# Mutating a minibinder against a phage head-tail adaptor

The target is a phage head-tail adaptor from the Terrabacteria group. The surface our helical, 75-residue binder covers is a patch of beta strands, where small side chains sit near a tyrosine and a positively charged arginine.

Target: MDIALLNVTVTFQKRTVESDAIGNQIETWKDDYTCAATISGEGGREVFIAASEVDKADMAVTVRWCKKTAAMNTTDFRIVFQGCAYDIEKIDHLSFRKRAIKFFCVKERT

Starting binder: QIQRYRRLKQRFYDALEEAGLDEGEDENDEALDQIEFAIIAALRGDERESRRHLNRFKRIFRRQLGEDALQAVLQ

A model of the two together, with the target as the first chain:
């Protein structure tokens, strides 16, 4: 039985591009949306046999569906929890009466 | 008290559905965030923070659904 962290807070950060004083483009991560979440380990294994080996997810983050969370993607957003940044590997738009979205995340390396 | 907060959240969802209001609107999303934050603060034992979030939830509830609807769910 997996252990879950109920009623925690996570922050979505968005990659932004800014120009420095001499015109260079600099990518930074800015806080975008902070919300309540449930974090679970879920065993962390997902395999996409047809295309390539899929990275193992370190945790799954489930949040309430809203316009902000529904617009998240894997390339422009990451999740910060307890000071650690996590890359979003996959997004599962669960379809239930009480709508939620699950983000499969891997802790950032280097 | 946590169960009371969870009932308020569910009643807000139910009231939005009955009124035909979209729970995806920014102000309704804010209210849902506030009641969740009130629950989190209560679980940590921070009653002042919990009450602050609850009061903001109530203010939005009243603006969106009216005073009568708010009083009905607070009982």
């Amino acid at each position: 039985m997996d252990i879950a962290l109920l009623n925690v807070t996570v922050t979505f950060q968005k990659r932004t591009v800014e120009s420095d004083a001499i015109g260079n483009q600099i990518e930074t991560w800015k806080d975008d949306y902070t919300c309540a979440a449930t974090i679970s380990g879920e065993g962390g294994r997902e395999v996409f046999i047809a295309a390539s080996e899929v990275d193992k997810a370190d945790m799954a983050v489930t949040v309430r569906w809203c316009k902000k969370t529904a617009a998240m993607n894997t390339t422009d957003f990451r999740i910060v929890f307890q000071g650690c940044a996590y890359d979003i590997e996959k997004i599962d738009h669960l379809s239930f009466r009480k709508r939620a979205i699950k983000f499969f995340c891997v802790k950032e390396r280097t | 008290q946590i169960q009371r907060y969870r009932r308020l959240k569910q009643r807000f969802y139910d009231a939005l559905e009955e009124a035909g209001l979209d729970e995806g609107e920014d102000e309704n999303d804010e209210a849902l965030d506030q009641i969740e934050f009130a629950i989190i603060a209560a679980l940590r034992g921070d009653e002042r923070e919990s009450r602050r979030h609850l009061n903001r939830f109530k203010r939005i509830f009243r603006r969106q659904l009216g005073e009568d609807a708010l009083q009905a769910v607070l009982q």

All structures and binding outcomes here come from computation, and none has been measured. Mutations are always in the binder, and each mutant is compared with its parent, the best design so far.

## R6Y and E36M

Q: Binder R6 grazes target N7, and binder E36 rests on target A36. Does R6Y with E36M improve binding?

A: No, a predicted regression. Y6 brushes target L5 and M36 still meets target A36, but binder L43 loses target N7. Neither mutation can be blamed separately.

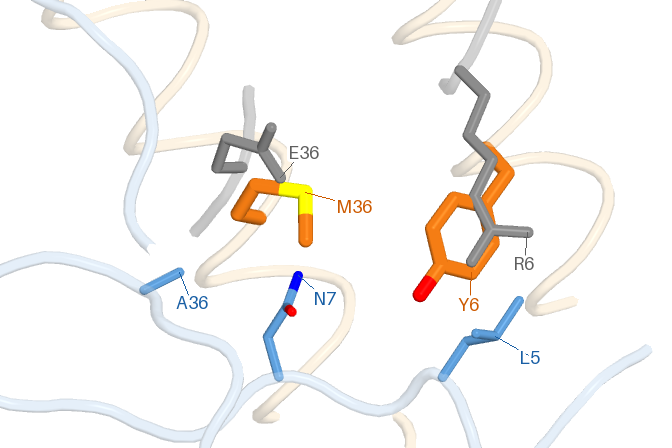
R6Y and E36M near target L5, N7 and A36, with old side chains gray, new ones orange and target residues blue. The close-ups each come from a single predicted structure, whose polar contacts are dashed; the text follows the consensus of the predictions, so the two can differ.

## D29R and L32P

Q: Binder D29 forms a salt bridge and a backbone hydrogen bond with target R64, which binder L32 also leans on. How do D29R and L32P affect complex formation?

A: It is predicted to be strongly disfavoured, with no reliable docking. Arginine may repel target R64, and proline probably distorts the binder's second helix.

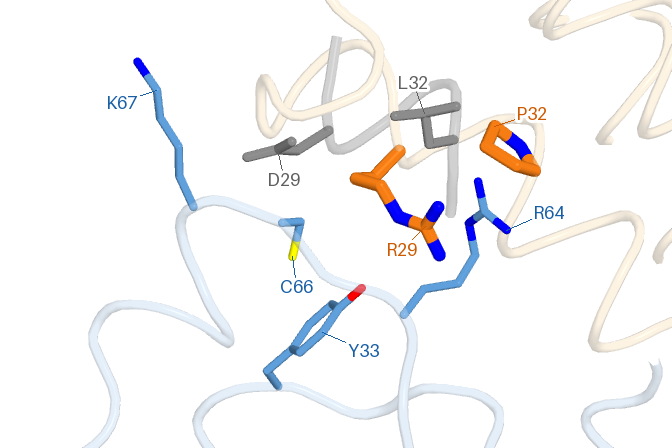
D29R and L32P near target Y33, R64, C66 and K67.

## I39V and I40M

Q: Binder I39 has no lasting contact, while I40 nestles against target N7, V8 and A36. Do I39V and I40M damage binding?

A: They do; predicted binding suffers badly, and no convincing complex emerges. Isoleucine's shape may matter at 40, though I39V could also disturb the binder itself.

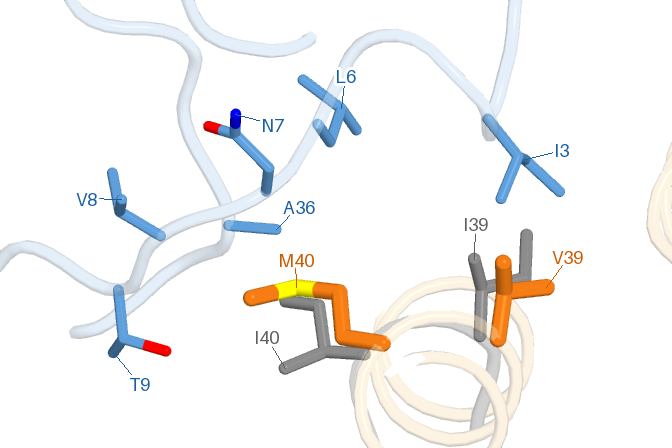
I39V and I40M near target N7, V8, T9 and A36.

## D29L and F37L

Q: Binder D29 pairs with target R64, and F37 covers target C35. What's the effect of D29L with F37L?

A: Negative, and heavily so in the prediction. The binder's placement becomes uncertain, plausibly because it gives up both a salt bridge and a broad aromatic surface.

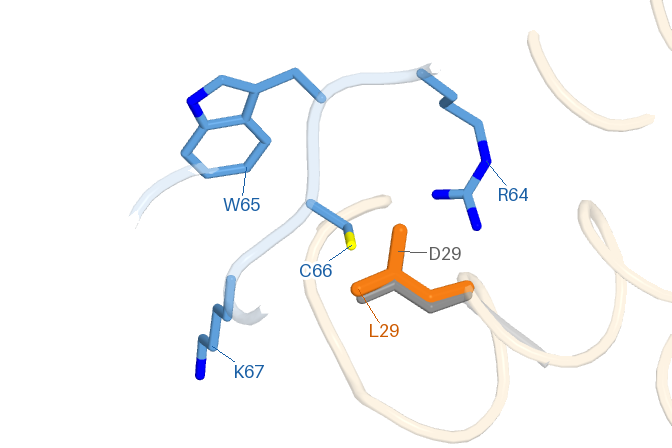
D29L, overlaid on the parent's pose, near target R64, W65, C66 and K67.

## L32Q and I40L

Q: Binder L32 touches target R64, and I40 touches target N7, V8 and A36. Is L32Q with I40L an improvement?

A: No, modelled binding is weaker. Both new residues keep the same partners, so the contacts don't explain the loss.

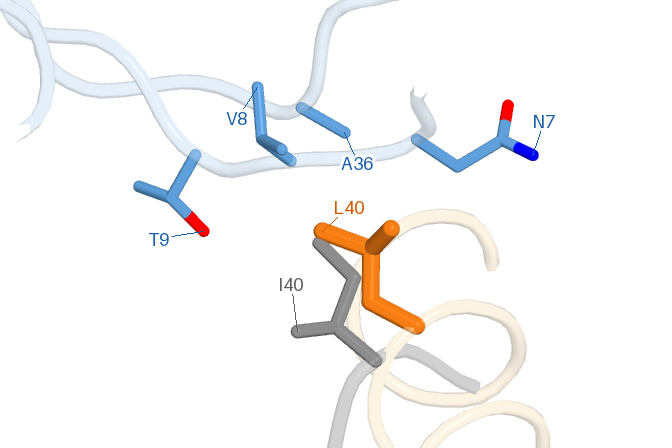
I40L near target N7, V8, T9 and A36.

## E36I

Q: Binder E36 lies against target A36. What does E36I do to complex formation?

A: The complex is predicted to be much less favourable, and no dependable pose is found. Losing an acid near target R64 may hurt, which would also fit the E36M mutant.

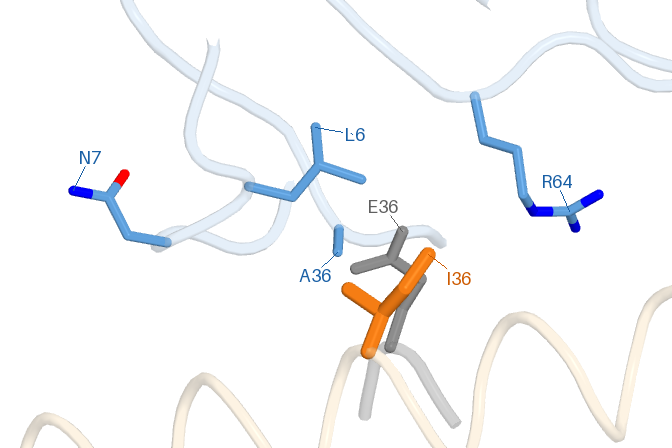
E36I near target L6, N7, A36 and R64.

## L32D

Q: Binder L32 presses against target R64. Does L32D harm binding?

A: It does; computed binding falls sharply, leaving the pose unresolved. An acid beside arginine sounds attractive, but this position seems to need leucine's nonpolar packing.

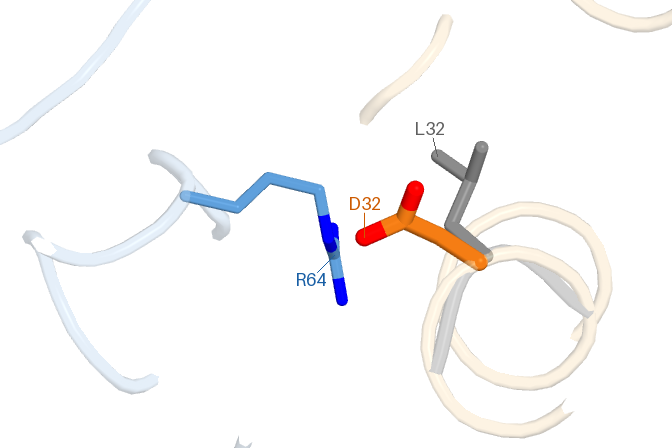
L32D, overlaid on the parent's pose, beside target R64.

## Y13F and D33W

Q: Binder Y13 skims target R64. Binder D33 forms a salt bridge with that arginine and both touches and hydrogen bonds to target Y33. What's the verdict on Y13F with D33W?

A: Negative, by a wide predicted margin. There is no credible docking. Tryptophan may crowd this polar spot, though the lost hydroxyl at 13 could contribute.

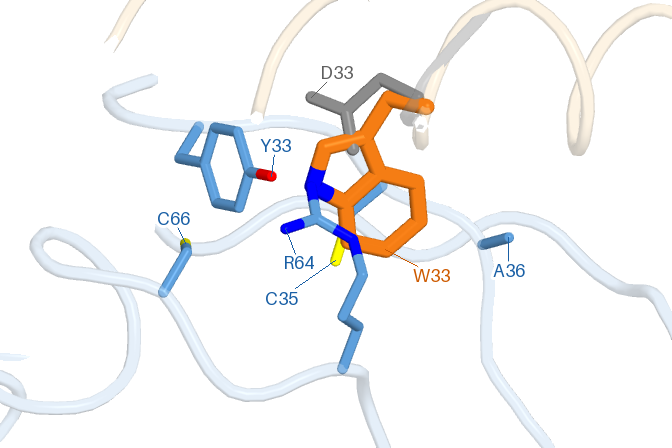
D33W, overlaid on the parent's pose, near target Y33, C35 and R64.

## D29K

Q: Binder D29 holds target R64 through a salt bridge and a backbone hydrogen bond. Does D29K bind better?

A: No, it is a large predicted regression, without a settled pose. This mutation stands alone, so it is better evidence that positive charge facing target R64 is unwelcome.

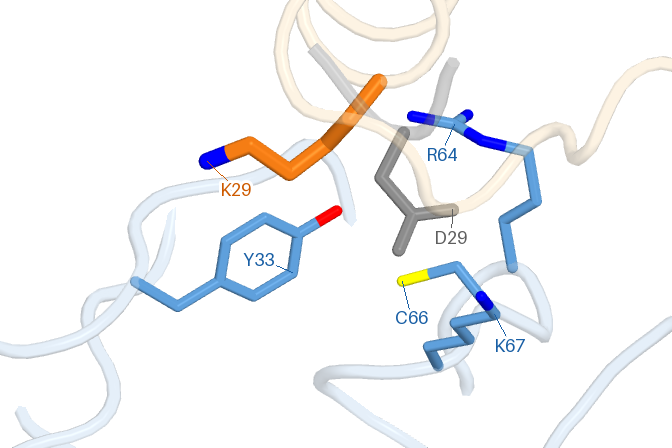
D29K near target Y33, R64, C66 and K67.

## F37N

Q: Binder F37 sits on target C35. How does complex formation respond to F37N?

A: It is predicted to be disfavoured, and the binding mode becomes unclear. Small, polar asparagine probably cannot cover the cysteine as an aromatic ring does.

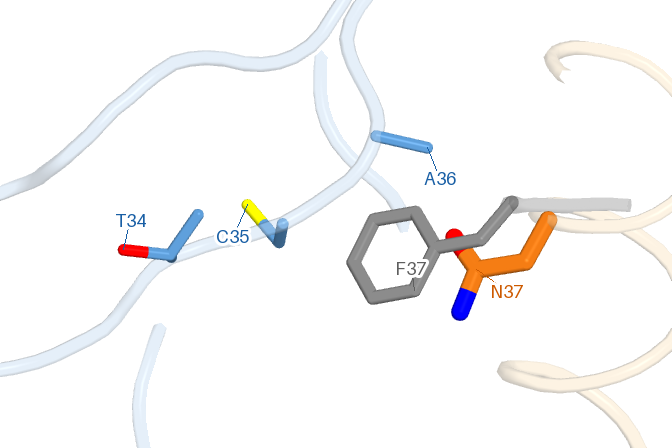
F37N near target T34, C35 and A36.

## D29W and L43N

Q: Binder D29 pairs with target R64, and L43 contacts target N7. Do D29W and L43N hurt binding?

A: They do; binding is expected to suffer. W29 hydrogen bonds to target Y33 and lies on target C66, while N43 has no persistent partner. The new contacts apparently cannot repay the lost salt bridge and leucine packing.

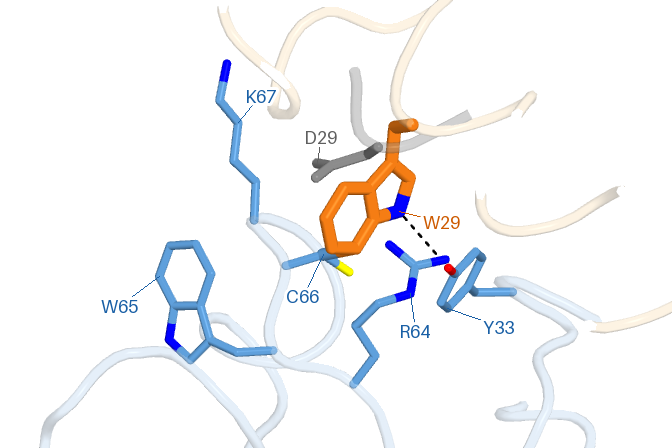
D29W near target Y33, R64 and C66.

## Q10D and D33M

Q: Binder Q10 has no regular partner, while D33 engages target Y33 and R64. What do Q10D and D33M do to binding?

A: Negative, with a steep predicted drop and no trustworthy pose. Losing the acid at 33 is a plausible cause, but Q10D comes along too.

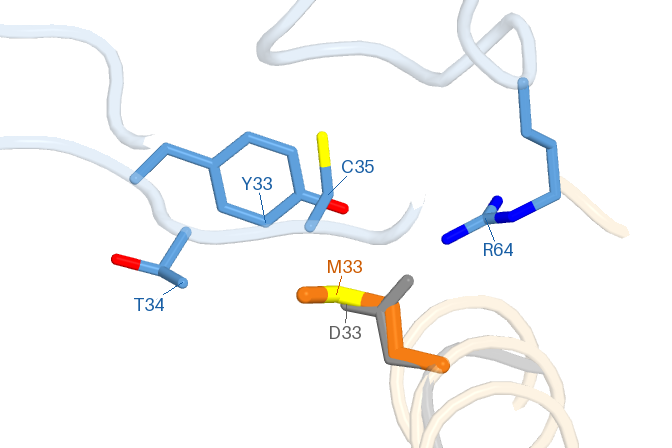
D33M, overlaid on the parent's pose, near target Y33, T34, C35 and R64.

## Q10E and E23Q

Q: Neither binder Q10, in the first helix, nor E23, in a loop, contacts the target consistently. Is Q10E with E23Q an improvement?

A: Yes, a predicted improvement, and this mutant becomes the parent. Q23 hydrogen bonds to target R99 and the backbone of target K98. Binder Y13 now packs against R99 and E10 grazes it, although binder E36 loses target A36. Engaging this target loop likely helps, but the two mutations can't be credited separately.

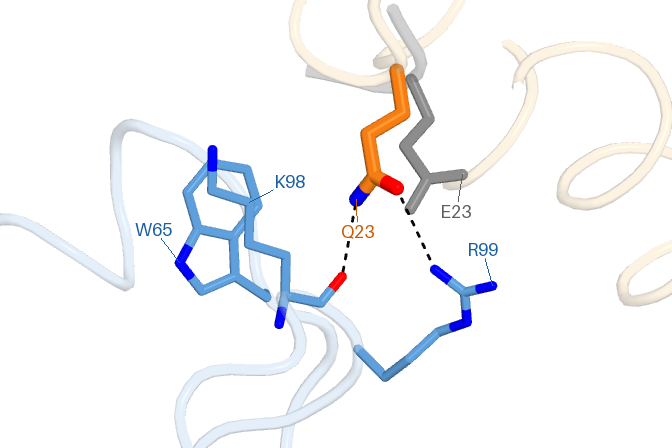
E23Q near target W65, K98 and R99.

## L32Y and I40L

Q: Binder L32 leans on target R64, and I40 on target N7, V8 and A36. What happens to complex formation with L32Y and I40L?

A: It is predicted to be greatly disfavoured, with no clear docking. Tyrosine may be too bulky at 32. I40L appears in both this and the weaker L32Q mutant, but never alone.

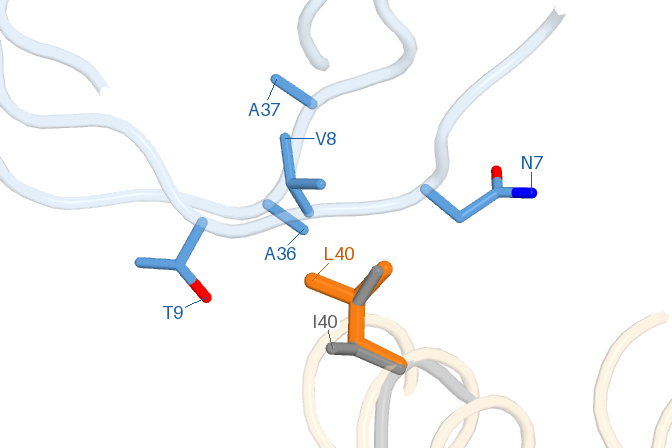
I40L, overlaid on the parent's pose, near target N7, V8, T9 and A36.

## R6M

Q: In this parent, binder R6 has no stable contact. Does R6M damage binding?

A: It doesn't; predicted binding improves, and R6M is carried forward. M6 settles against target I3 and L5, binder K9 and E10 also reach I3, and binder E36 gains target L6. Flexible, nonpolar methionine probably suits this greasy stretch better than a charge does. The earlier tyrosine only brushed L5.

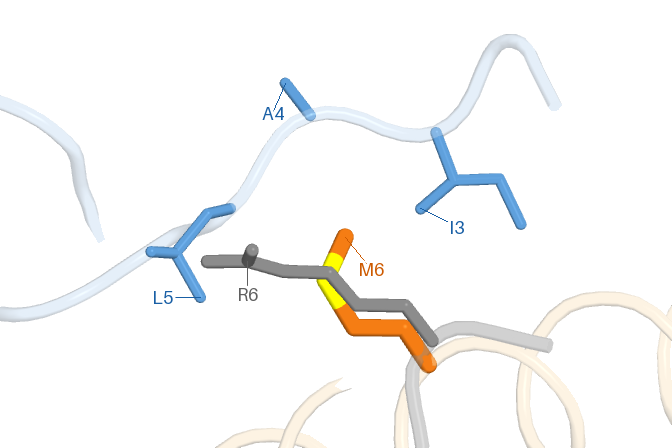
R6M near target I3, A4 and L5.

## Y13R and D33P

Q: Binder Y13 now rests on target I3 and R99, while D33 bonds to target Y33 and R64. What's the effect of Y13R with D33P?

A: Negative, and severely so by prediction. No firm pose remains. Arginine may repel target R99, while proline removes an acid and likely bends the helix.

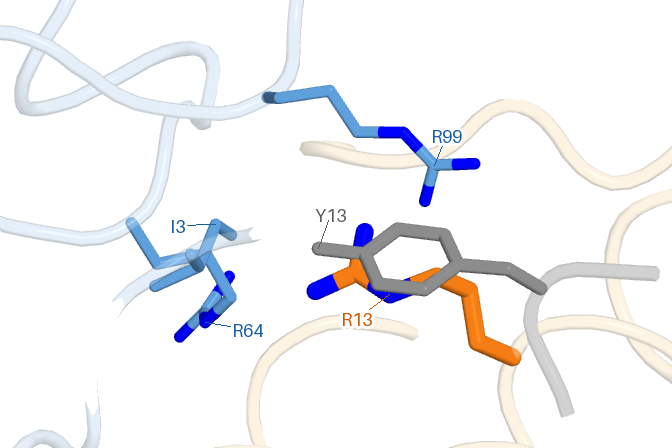
Y13R near target I3, R64 and R99.

## D33E and E36D

Q: Binder D33 hydrogen bonds to target Y33 and forms a salt bridge with target R64. Binder E36 now bridges to R64 too, and touches target L6 and A36. Does D33E with E36D improve binding?

A: Yes, a predicted improvement, and both mutations are kept. D36 retains target A36 and the salt bridge, while E33 only skims target Y33, T34 and R64. The contacts don't explain the gain, but they suggest D33's bonds are dispensable when acids remain at both positions.

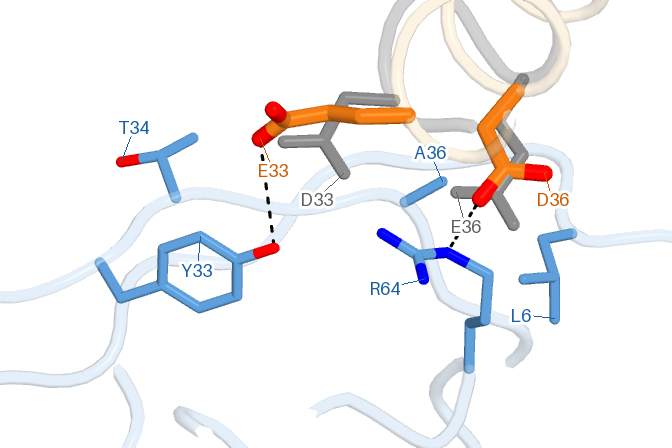
D33E and E36D near target L6, Y33, T34, A36 and R64.

## The resulting design

The best design carries R6M, Q10E, E23Q, D33E and E36D. It is predicted to bind far better than the start, with a confidently modelled interface.

Final binder: QIQRYMRLKERFYDALEEAGLDQGEDENDEALEQIDFAIIAALRGDERESRRHLNRFKRIFRRQLGEDALQAVLQ

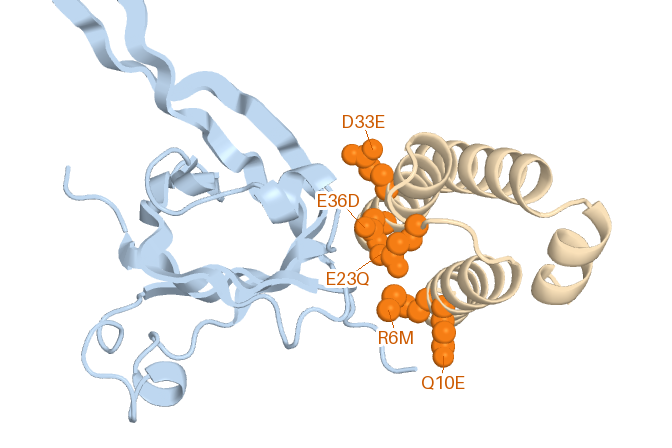
The final complex, with the target pale blue, the binder pale orange and side chains that differ from the start as orange spheres.

## What this target wants

The predictions favor acids around target R64: aspartates at binder 29 and 36 form the salt bridges, with glutamate nearby at 33 and leucine at 32 against the arginine. Along the strands, they favor binder F37 over target C35, binder I40 against target N7, V8, T9 and A36, and binder L43 on target N7.

On the target's loops, they favor methionine at binder 6 against target I3 and L5, with binder K9, E10 and Y13 also meeting I3. Binder Y13 covers target R99 as well, and glutamine at binder 23 supplies hydrogen bonds to target K98 and R99.

The modelled results argue against positive charge at binder 29, an acid at 32, isoleucine at 36 and a small polar residue at 37. Prolines in the second helix, nonpolar residues at 33 and replacements for I40 also look risky, though these were only tried alongside other mutations.